# Reading a binder interface: a helical minibinder on an Spx/MgsR family protein

Target: MITLFYDKTDLTNKKAASWFTSRGIEVHLKNIRYISKQELLHILKLSDQGFMDIVKKGTISGESDDTIYNMTFDEYINYIIGNPELLKSPIIIDDSKLLIGFNSDNIRQFLPSFYRKLG

Starting binder: MKKKKKKKRLKKLLEKLKNFAKNPKDPEEIYFIIWKIFDLVRDLISDEELAEFKKLYKEVKKNPENYKKLLPKAIERLKKILKKEEQ

Here is the predicted structure of the unmutated complex.
């Protein structure tokens, strides 16, 4: 099952969702603010670069105090759950594949095998 | 962020990284410290240096035992970045 985590303020969500629906590919749309700890850990596991891939840049360098800088890993995971706007969007994932943002070439990794055989 | 504060944070993170290298029980904390360092230095390094840093991170993530071999190299590169900031 493909899940697309969206942020209501991100206009690229509609483009990514339309890419799937226009091809008859089922996608489960989920507001990123409802992301679970388990889902976040799964996303981290699939990412090549962990937080570098999935968290908006400037989190540490742009911080005016030392709050996030002083956190442990587990504290930061819980902090993201409470502050999901820290995550990049959209996040598109299934059991084995991950895409951050909309990319018309990389999104093709979610095509069914029969679709790739035809093309 | 001011250059002096960024340098102070980098020095502190390097010390934490050295301490975790002595007792590697929490590999997620090592990866988290490396990410904090990356976010602080990304604007100070070349695309080539960034690619090398990402490669080292991926190798440590793939095989946590490799961090002992790779960490001195990563620390050396970070010291060079701190040296550039003195100029």
């Amino acid at each position: 099952m493909i899940t697309l985590f969206y942020d209501k303020t991100d206009l690229t969500n509609k483009k990514a969702a339309s890419w799937f629906t226009s091809r008859g590919i089922e996608v489960h749309l989920k507001n990123i603010r409802y992301i679970s700890k388990q889902e976040l850990l799964h996303i981290l596991k699939l990412s090549d670069q962990g937080f570098m891939d999935i968290v908006k840049k400037g989190t540490i360098s742009g911080e005016s105090d030392d709050t996030i800088y002083n956190m442990t890993f587990d504290e930061y995971i819980n902090y993201i759950i409470g502050n999901p706007e820290l995550l990049k969007s959209p996040i598109i994932i299934d059991d084995s594949k991950l895409l951050i943002g909309f990319n018309s070439d990389n999104i093709r990794q979610f095509l069914p095998s029969f679709y790739r055989k035809l093309g | 962020m001011k250059k002096k504060k960024k340098k102070k944070r980098l020095k502190k993170l390097l010390e934490k990284l050295k301490n975790f290298a002595k007792n590697p029980k929490d590999p997620e904390e090592i990866y988290f410290i490396i990410w904090k360092i990356f976010d602080l230095v990304r604007d100070l390094i070349s695309d080539e240096e960034l690619a090398e840093f990402k490669k080292l991170y991926k190798e440590v993530k793939k095989n946590p035992e490799n961090y002992k071999k790779l960490l001195p190299k990563a620390i050396e590169r970070l010291k060079k970045i701190l040296k550039k900031e003195e100029q």

The target is a Spx/MgsR family RNA polymerase-binding regulatory protein from Lactococcus formosensis, possibly one domain of it. All structures and outcomes here are computed from interface scores; no experiment has tested them.

The site combines three kinds of surface. Leu44 to Val55 include a polar turn (Ser47 to Gly50) beside greasy Phe51 and Met52. Lys57 to Ser61 offer exposed backbone. Asp65 to Tyr76 bring acidic Asp65 and Asp66, then Tyr69, Phe73 and Tyr76. The 87-residue binder meets them with three helices. Each candidate is compared with the current lead, which at first is the starting binder.

## Helix 3 and the aromatic surface

Problem: Glutamic acid replaces Lys5 and glutamine replaces Tyr57. Lys5, on helix 1, hydrogen-bonds to the target's Ser64 backbone; Tyr57, on helix 3, lies against the target's Gln49 and Met52. I'm deciding whether to order this variant. Does it bind better or worse than the current lead?

Solution: Worse, by prediction; the lead stays. Gln57 keeps both neighbors, while Glu5 finds no steady partner. A plausible reason is the loss of a positive charge near the target's acidic stretch, though the pair isn't separated.

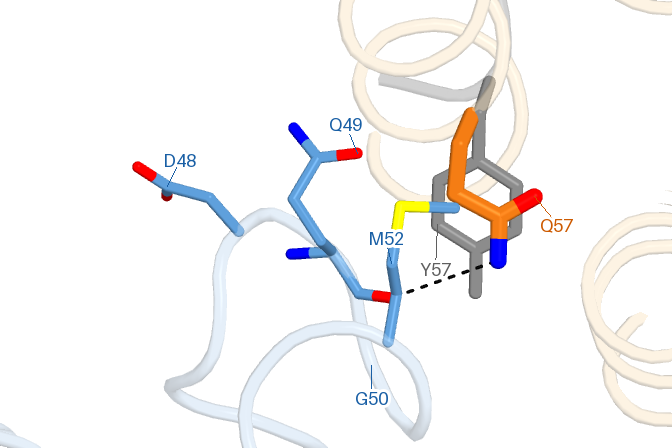
Glutamine in place of Tyr57 (new side chain orange, old gray), near the target's Asp48, Gln49, Gly50 and Met52 (blue). Here and below, any dashes link polar atoms that lie close in one sampled model; a bond that most other predictions lack is treated as absent in the text.

Problem: Tyrosine replaces Phe32 and threonine replaces Tyr57. Phe32, on helix 2, touches the target's Phe51, Met71, Thr72, Phe73 and Tyr76; Tyr57 is as before. Where does this candidate land relative to the current lead?

Solution: Below it, the model predicts, so the lead is unchanged. Tyr32 keeps every neighbor and adds a hydrogen bond to Met71's backbone, but Thr57 reaches only Gln49. The smaller side chain at 57 may cost contact with Met52; the share of each substitution is unknown.

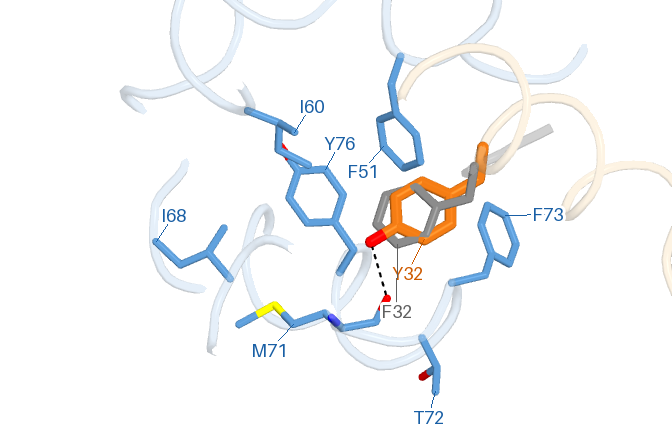
Tyrosine in place of Phe32, with the target's Phe51, Ile60, Ile68, Met71, Thr72, Phe73 and Tyr76.

## Helix 1 beside the acidic patch

Problem: Tyrosine replaces Arg9 and lysine replaces Glu29. Arg9, on helix 1, forms a salt bridge with the target's Asp66, hydrogen-bonds to the Ile60 and Asp65 backbone, and touches Tyr69. Glu29, on helix 2, touches Thr72 and Phe73 and bonds to Phe73's backbone. What would you expect this to do to binding strength, if anything?

Solution: Probably weaken it, and by a lot. The lead stands. Tyr9 still hydrogen-bonds to Asp66 and touches Tyr69, but it carries no positive charge to pair with the acid. Lys29 makes no steady contact, so either change could contribute.

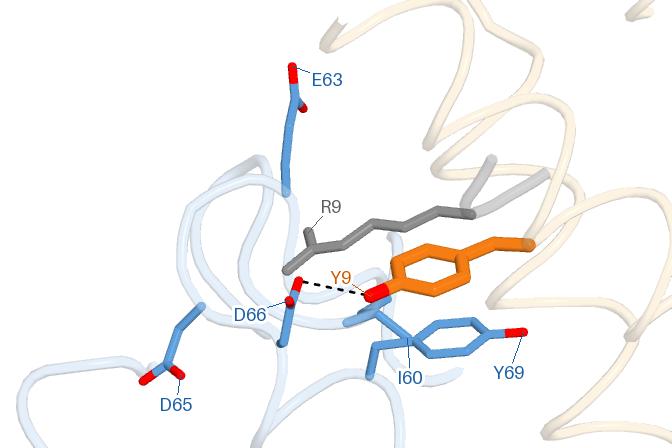
Tyrosine in place of Arg9, with the target's Ile60, Glu63, Asp65, Asp66 and Tyr69.

Problem: The same two positions of the lead change again, now to glutamine in place of Arg9 and asparagine in place of Glu29. The contacts at stake are those just described. Does this variant bind better or worse than the current lead?

Solution: Far worse, by prediction, and the lead holds. The modelled complex is too uncertain to read contacts from. Losing the charge at both positions is consistent with the result, but can't be confirmed from this structure.

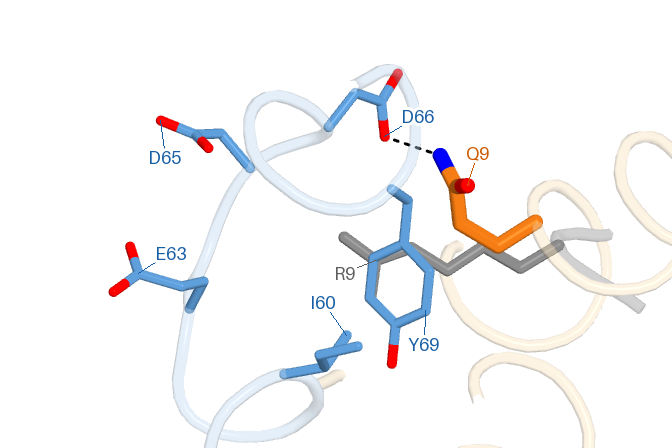
Glutamine in place of Arg9, with the target's Ile60, Glu63, Asp65, Asp66 and Tyr69.

## The middle of helix 2

Problem: Four substitutions arrive together: phenylalanine for Lys36, glutamic acid for Asp39, serine for Leu40 and glycine for Lys61. Lys36 touches the target's Ile60 and Tyr69 and bonds to the Tyr69 and Met71 backbone. Asp39 bonds to the backbone from Gly58 to Ser61, Leu40 rests on Ile60 and Ser61, and Lys61, on helix 3, bonds to the Lys45 and Ser47 backbone. Where does the candidate land?

Solution: Far below the current lead, by prediction; nothing is carried forward. No dependable arrangement emerges, so the contacts can't say which change matters. Phenylalanine and glycine do lack side chains able to hydrogen-bond as lysine does.

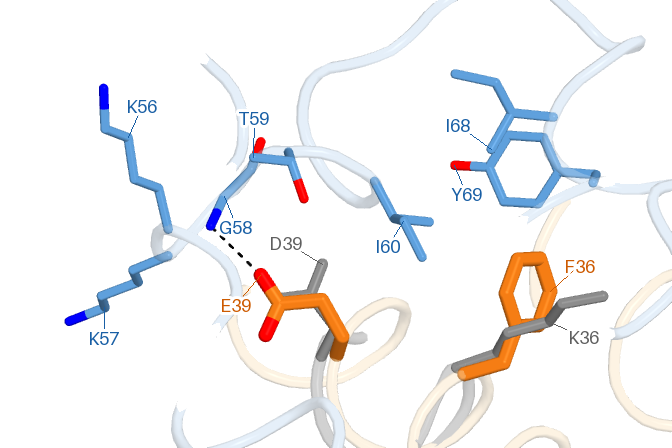
Glutamic acid in place of Asp39 and phenylalanine in place of Lys36, with the target's Lys56, Lys57, Gly58, Thr59, Ile60, Ile68 and Tyr69.

Problem: Tyrosine replaces Glu28 and phenylalanine replaces Lys36. Glu28 rests on the target's Phe73; Lys36 has the contacts given above. What would you expect these substitutions to do to binding strength?

Solution: Probably weaken it greatly, leaving the lead in place. Phe36 has no steady contact and Tyr28 only grazes Phe73. The binder's Lys16 takes over the bonds to the Tyr69 and Met71 backbone, yet the prediction stays poor. Phenylalanine's inability to hydrogen-bond may be part of the cause.

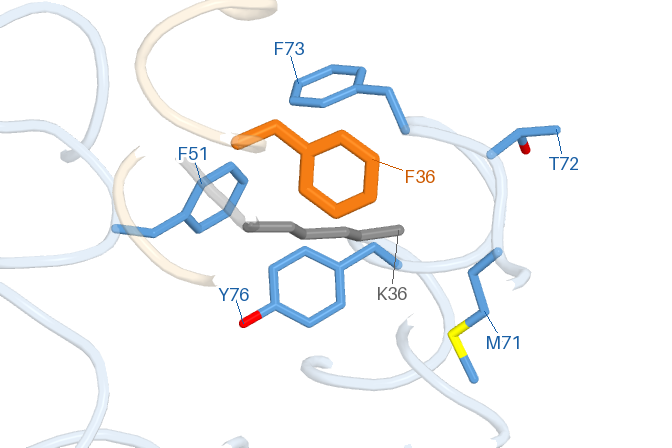
Phenylalanine in place of Lys36, the old binder laid onto the new pose, with the target's Phe51, Met71, Thr72, Phe73 and Tyr76.

Problem: Glutamine replaces Tyr31 and arginine replaces Asp39. Tyr31 has no steady contact with the target; Asp39 bonds to the Gly58 to Ser61 backbone. Does this variant bind better or worse than the current lead?

Solution: Better, by prediction, so it becomes the current lead. Arg39 gives up the backbone bonds but forms salt bridges with the target's Glu63 and Asp65 and touches Ile68. Gln31 now meets Phe51. Opposite charges probably help at 39, though the two substitutions share the credit.

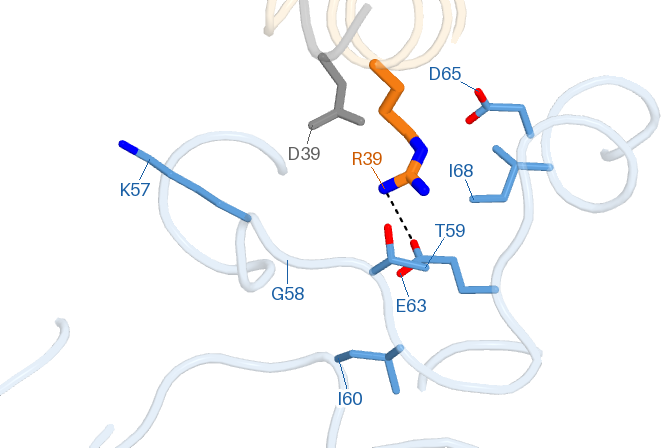
Arginine in place of Asp39, with the target's Lys57, Gly58, Thr59, Ile60, Glu63, Asp65 and Ile68.

Problem: On the new lead, alanine replaces Gln31, arginine Lys36, phenylalanine Arg39 and isoleucine Lys54. Gln31 touches the target's Phe51, and Arg39 pairs with Glu63 and Asp65. Lys36 touches Ile68 and Tyr69 and bonds to the Tyr69 and Met71 backbone; Lys54 lies on Gln49. Where does this candidate land?

Solution: Below the current lead, by prediction; the lead remains. Phe39 touches Ile60 and Ser61 but cannot form salt bridges, a likely cost. Arg36 and Ile54 keep broadly similar contacts, and Ala31 has none. The binder also shifts, which blurs the comparison.

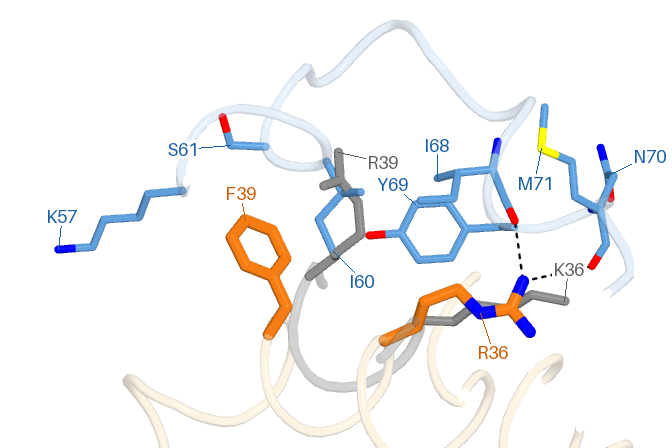
Arginine in place of Lys36 and phenylalanine in place of Arg39, with the target's Lys57, Ile60, Ser61, Ile68, Tyr69, Asn70 and Met71.

## Across all three helices

Problem: Phenylalanine replaces Leu13 and methionine replaces Lys54. Leu13, on helix 1, touches the target's Tyr69; Lys54, on helix 3, touches Gln49. What would you expect this to do to binding strength?

Solution: Probably weaken it, so the lead is kept. Phe13 still meets Tyr69, and Met54 even adds Met52 to its contact with Gln49. The contacts don't explain the drop.

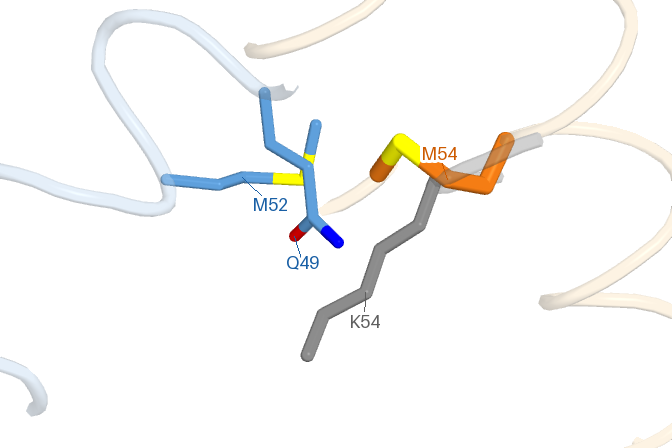
Methionine in place of Lys54, with the target's Gln49 and Met52.

Problem: Phenylalanine replaces Glu28, methionine Phe32, phenylalanine Arg39 and tryptophan Phe53. Glu28 touches the target's Phe73; Phe32 spans Ile68, Met71, Thr72, Phe73 and Tyr76; Arg39 pairs with Glu63 and Asp65; Phe53 rests on Met52. Does this variant bind better or worse?

Solution: Far worse than the current lead, by prediction, and it is set aside. The modelled interface is unreliable, so no contact can be blamed. Removing Arg39's charge beside two acids is one plausible factor among four.

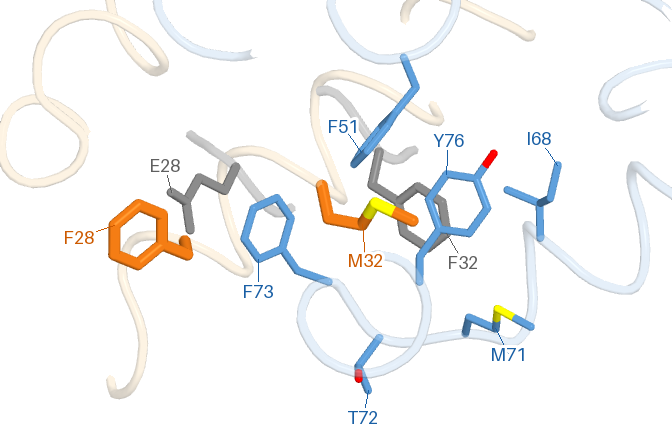
Methionine in place of Phe32 and phenylalanine in place of Glu28, with the target's Phe51, Ile68, Met71, Thr72, Phe73 and Tyr76.

Problem: Histidine replaces both Arg9 and Glu28, and tyrosine replaces both Gln31 and Phe32. Arg9 pairs with the target's Asp66 and touches Tyr69; Gln31 touches Phe51; Glu28 and Phe32 are as in the previous candidate. Where does this one land?

Solution: Far below the current lead, by prediction; the lead stays. His9 hydrogen-bonds to Asp66 without the salt bridge, and Tyr31 has no steady contact. His28 still touches Phe73, and Tyr32 keeps most of its neighbors. Weaker charge pairing at 9 may contribute, but four changes are mixed.

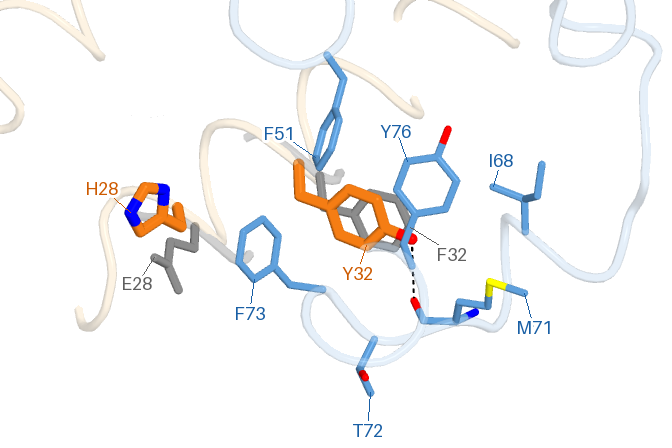
Tyrosine in place of Phe32 and histidine in place of Glu28, with the target's Phe51, Ile68, Met71, Thr72, Phe73 and Tyr76.

Problem: Phenylalanine replaces Leu13, tyrosine Phe38, glutamine Tyr57 and arginine Lys62. Leu13 touches the target's Tyr69, Phe38 touches Met52, and Tyr57 touches Gln49 and Gly50. Lys62 has no steady contact. What would you expect this to do to binding strength?

Solution: Probably strengthen it; this candidate becomes the current lead. Arg62 forms a salt bridge with the target's Asp48, a sensible match of charges. Phe13 and Tyr38 keep their neighbors, and Gln57 touches Gln49 and Met52. The gain belongs to the group, since none is tested alone.

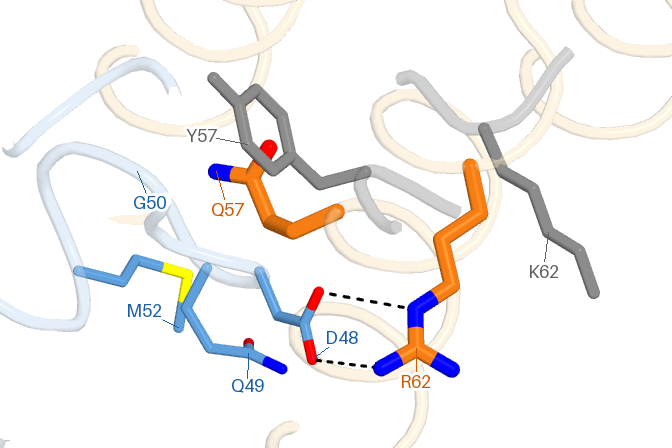
Glutamine in place of Tyr57 and arginine in place of Lys62, with the target's Asp48, Gln49, Gly50 and Met52.

## The end of helix 2 and the Asp48 turn

Problem: Lysine replaces Gln31, tyrosine Arg39, alanine Leu40 and leucine Arg42. In the lead, Gln31 bonds to the target's Asp48 backbone, and Arg39 pairs with Asp65, bonds to Ile60's backbone and touches Ile60 and Tyr69. Leu40 touches Tyr69; Arg42 bonds to Lys57's backbone. Does this variant bind better or worse?

Solution: Far worse, by prediction, and the lead stands. Tyr39 keeps Ile60 but not the salt bridge, and Leu42 loses its contact. Lys31 bonds to the Leu44 and Ser47 backbone instead, while Ala40 still touches Tyr69. Lost polar and charged partners at 39 and 42 are the likeliest reason.

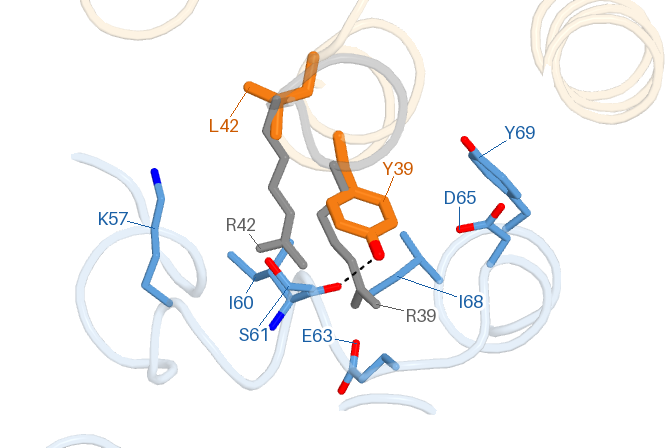
Tyrosine in place of Arg39 and leucine in place of Arg42, with the target's Lys57, Ile60, Ser61, Glu63, Asp65, Ile68 and Tyr69.

Problem: Glutamic acid replaces Arg9, methionine Phe32, arginine Lys61 and lysine Arg62. Arg9 pairs with the target's Asp66 and touches Tyr69; Phe32 touches Phe51, Thr72, Phe73 and Tyr76. Lys61 touches Asp48 and bonds to the Leu44, Lys45 and Ser47 backbone, and Arg62 pairs with Asp48. Where does it land?

Solution: Far below the current lead, by prediction, so nothing changes. Glu9 merely grazes Tyr69, and its negative charge probably suits the acidic patch badly. Met32 loses Phe51. Arg61 and Lys62 still bond to backbone around the turn, but the Asp48 salt bridge is gone.

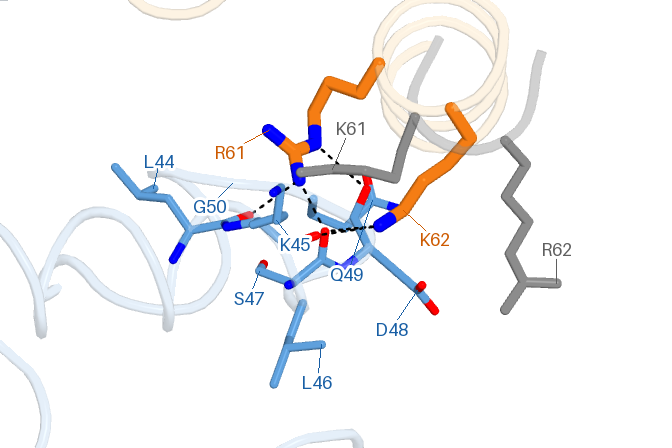
Arginine in place of Lys61 and lysine in place of Arg62, with the target's Leu44, Lys45, Leu46, Ser47, Asp48, Gln49 and Gly50.

## Trp35 and Lys54

Problem: Alanine replaces Lys4 and methionine replaces Trp35. Lys4, on helix 1, has no steady contact; Trp35, on helix 2, touches the target's Phe51, Met52, Val55 and Tyr76. What would you expect this to do to binding strength?

Solution: Probably weaken it; the lead is retained. Met35 loses Val55 but keeps the other three, and Ala4 touches nothing, as before. Methionine's smaller, non-aromatic side chain is a reasonable suspect, though not an isolated one.

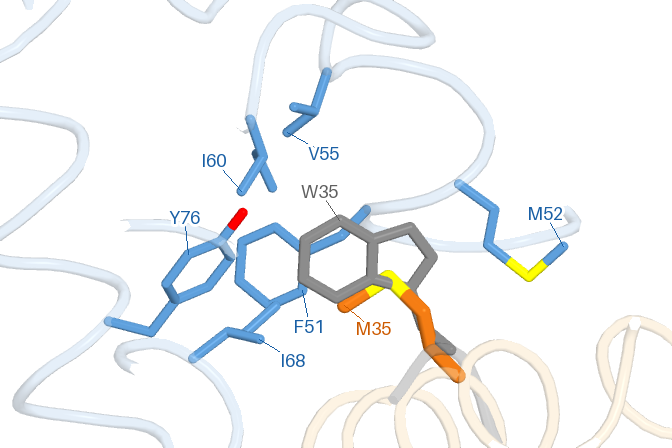
Methionine in place of Trp35, with the target's Phe51, Met52, Val55, Ile60, Ile68 and Tyr76.

Problem: Lysine replaces Asp43 and methionine replaces Lys54. Asp43, in a loop, has no steady contact. Lys54 touches the target's Gln49, shares a backbone hydrogen bond with it, and sits near like-charged Lys57. Does this variant bind better or worse?

Solution: Far worse than the current lead, by prediction; the lead holds. The binder settles in a different pose: Met54 now meets Phe73, and Lys43 makes only fleeting contact from Lys45 to Asp48. With so much moved, the contacts can't assign a cause.

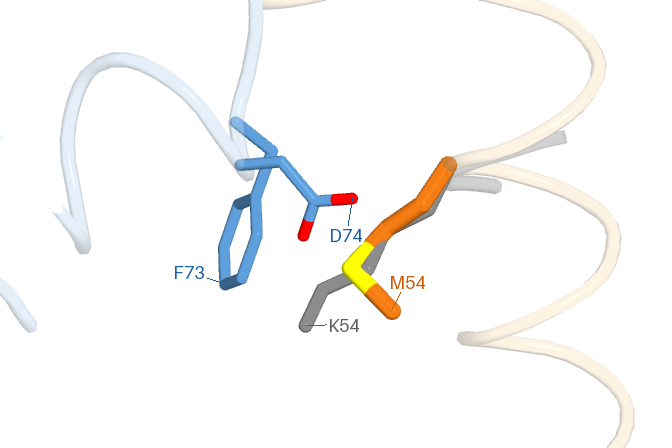
Methionine in place of Lys54, the old binder laid onto the new pose, with the target's Phe73 and Asp74.

Problem: Methionine replaces both Trp35 and Lys54, whose contacts are those just described. Where does this candidate land?

Solution: Below the current lead, by prediction, and it goes no further. Met35 exchanges Val55 for Ile60. Met54 keeps Gln49, gains Met52 and removes the like charge near Lys57, yet no benefit appears. Lost aromatic bulk at 35 may outweigh this, though the two aren't separated.

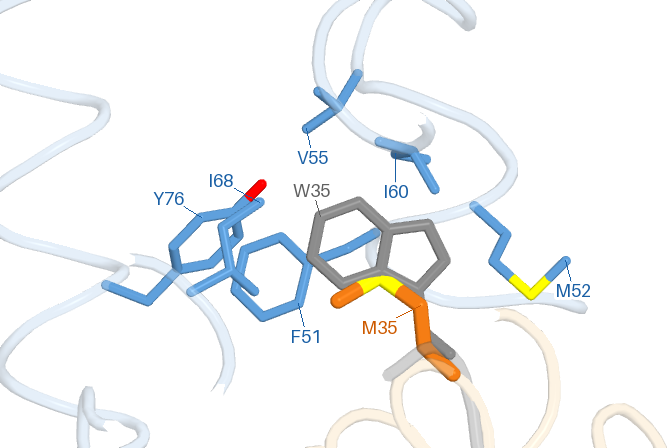
Methionine in place of Trp35, with the target's Phe51, Met52, Val55, Ile60, Ile68 and Tyr76.

## Around Gln31, Arg42 and Phe53

Problem: Histidine replaces Gln31, lysine Arg42, leucine Phe53 and asparagine Glu86. Gln31 bonds to the target's Asp48 backbone, Arg42 to Lys57's backbone, and Phe53 touches Met52. Glu86, on helix 4, has no steady contact. What would you expect this to do to binding strength?

Solution: Probably weaken it, so the lead is unchanged. None of the four new residues holds a steady contact. Leucine's smaller side chain may explain the loss at 53, but the drop can't be divided among the positions.

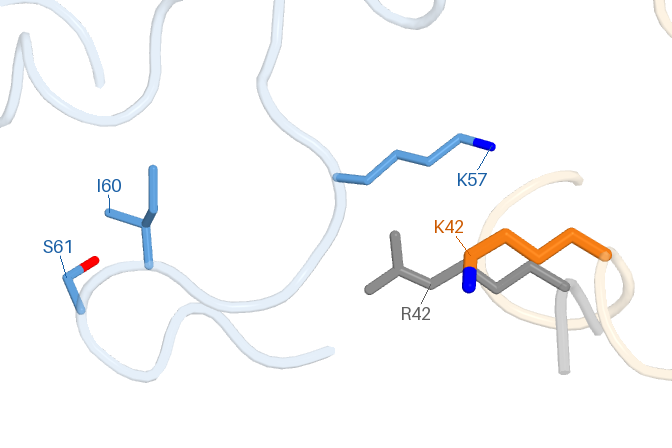
Lysine in place of Arg42, with the target's Lys57, Ile60 and Ser61.

## What this target wants from a binder

The best design overall is the lead carrying Phe13, Gln31, Arg39, Tyr38, Gln57 and Arg62. It is predicted to bind far better than the starting binder.

Final design: MKKKKKKKRLKKFLEKLKNFAKNPKDPEEIQFIIWKIYRLVRDLISDEELAEFKKLQKEVKRNPENYKKLLPKAIERLKKILKKEEQ

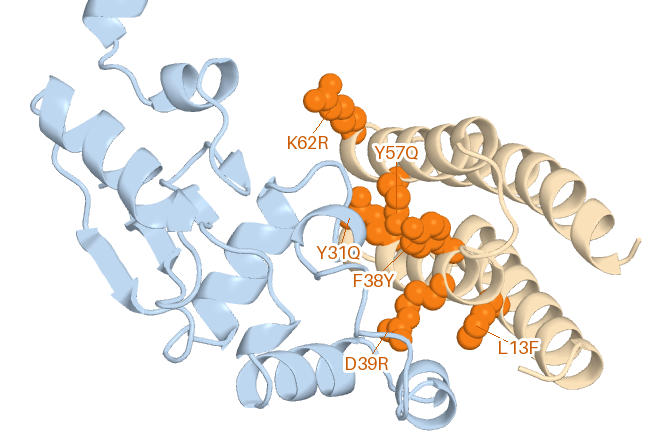
The whole final complex, target pale blue and binder pale orange, with side chains that differ from the start as orange spheres.

The predictions favor positive charge facing the acidic patch. Arg9 is the steadiest example: tyrosine, glutamine, histidine and glutamic acid all come with large predicted losses, always beside other changes. Arginine at 39 arrives with a gain, and phenylalanine or tyrosine there with losses. Arg62 offers similar pairing with Asp48.

For the greasy surface, they favor keeping Phe32 and Trp35. Both tyrosine and methionine at 32, and methionine at 35, appear only in weaker candidates, although tyrosine keeps most contacts. Phe53 looks worth keeping too, on thinner evidence.

Around the exposed backbone, side chains that can hydrogen-bond are favored: lysine at 36, glutamine at 31, arginine at 42 and lysine at 61. Avoid phenylalanine at 36; arginine there keeps the contacts, but its one candidate is still weaker. Lys54 is a caution: methionine gains contact in two candidates, and neither improves.

Finally, partners matter. Phe13 and Gln57 each appear in a weaker candidate and again in a stronger one, so neither should be judged from a single combination.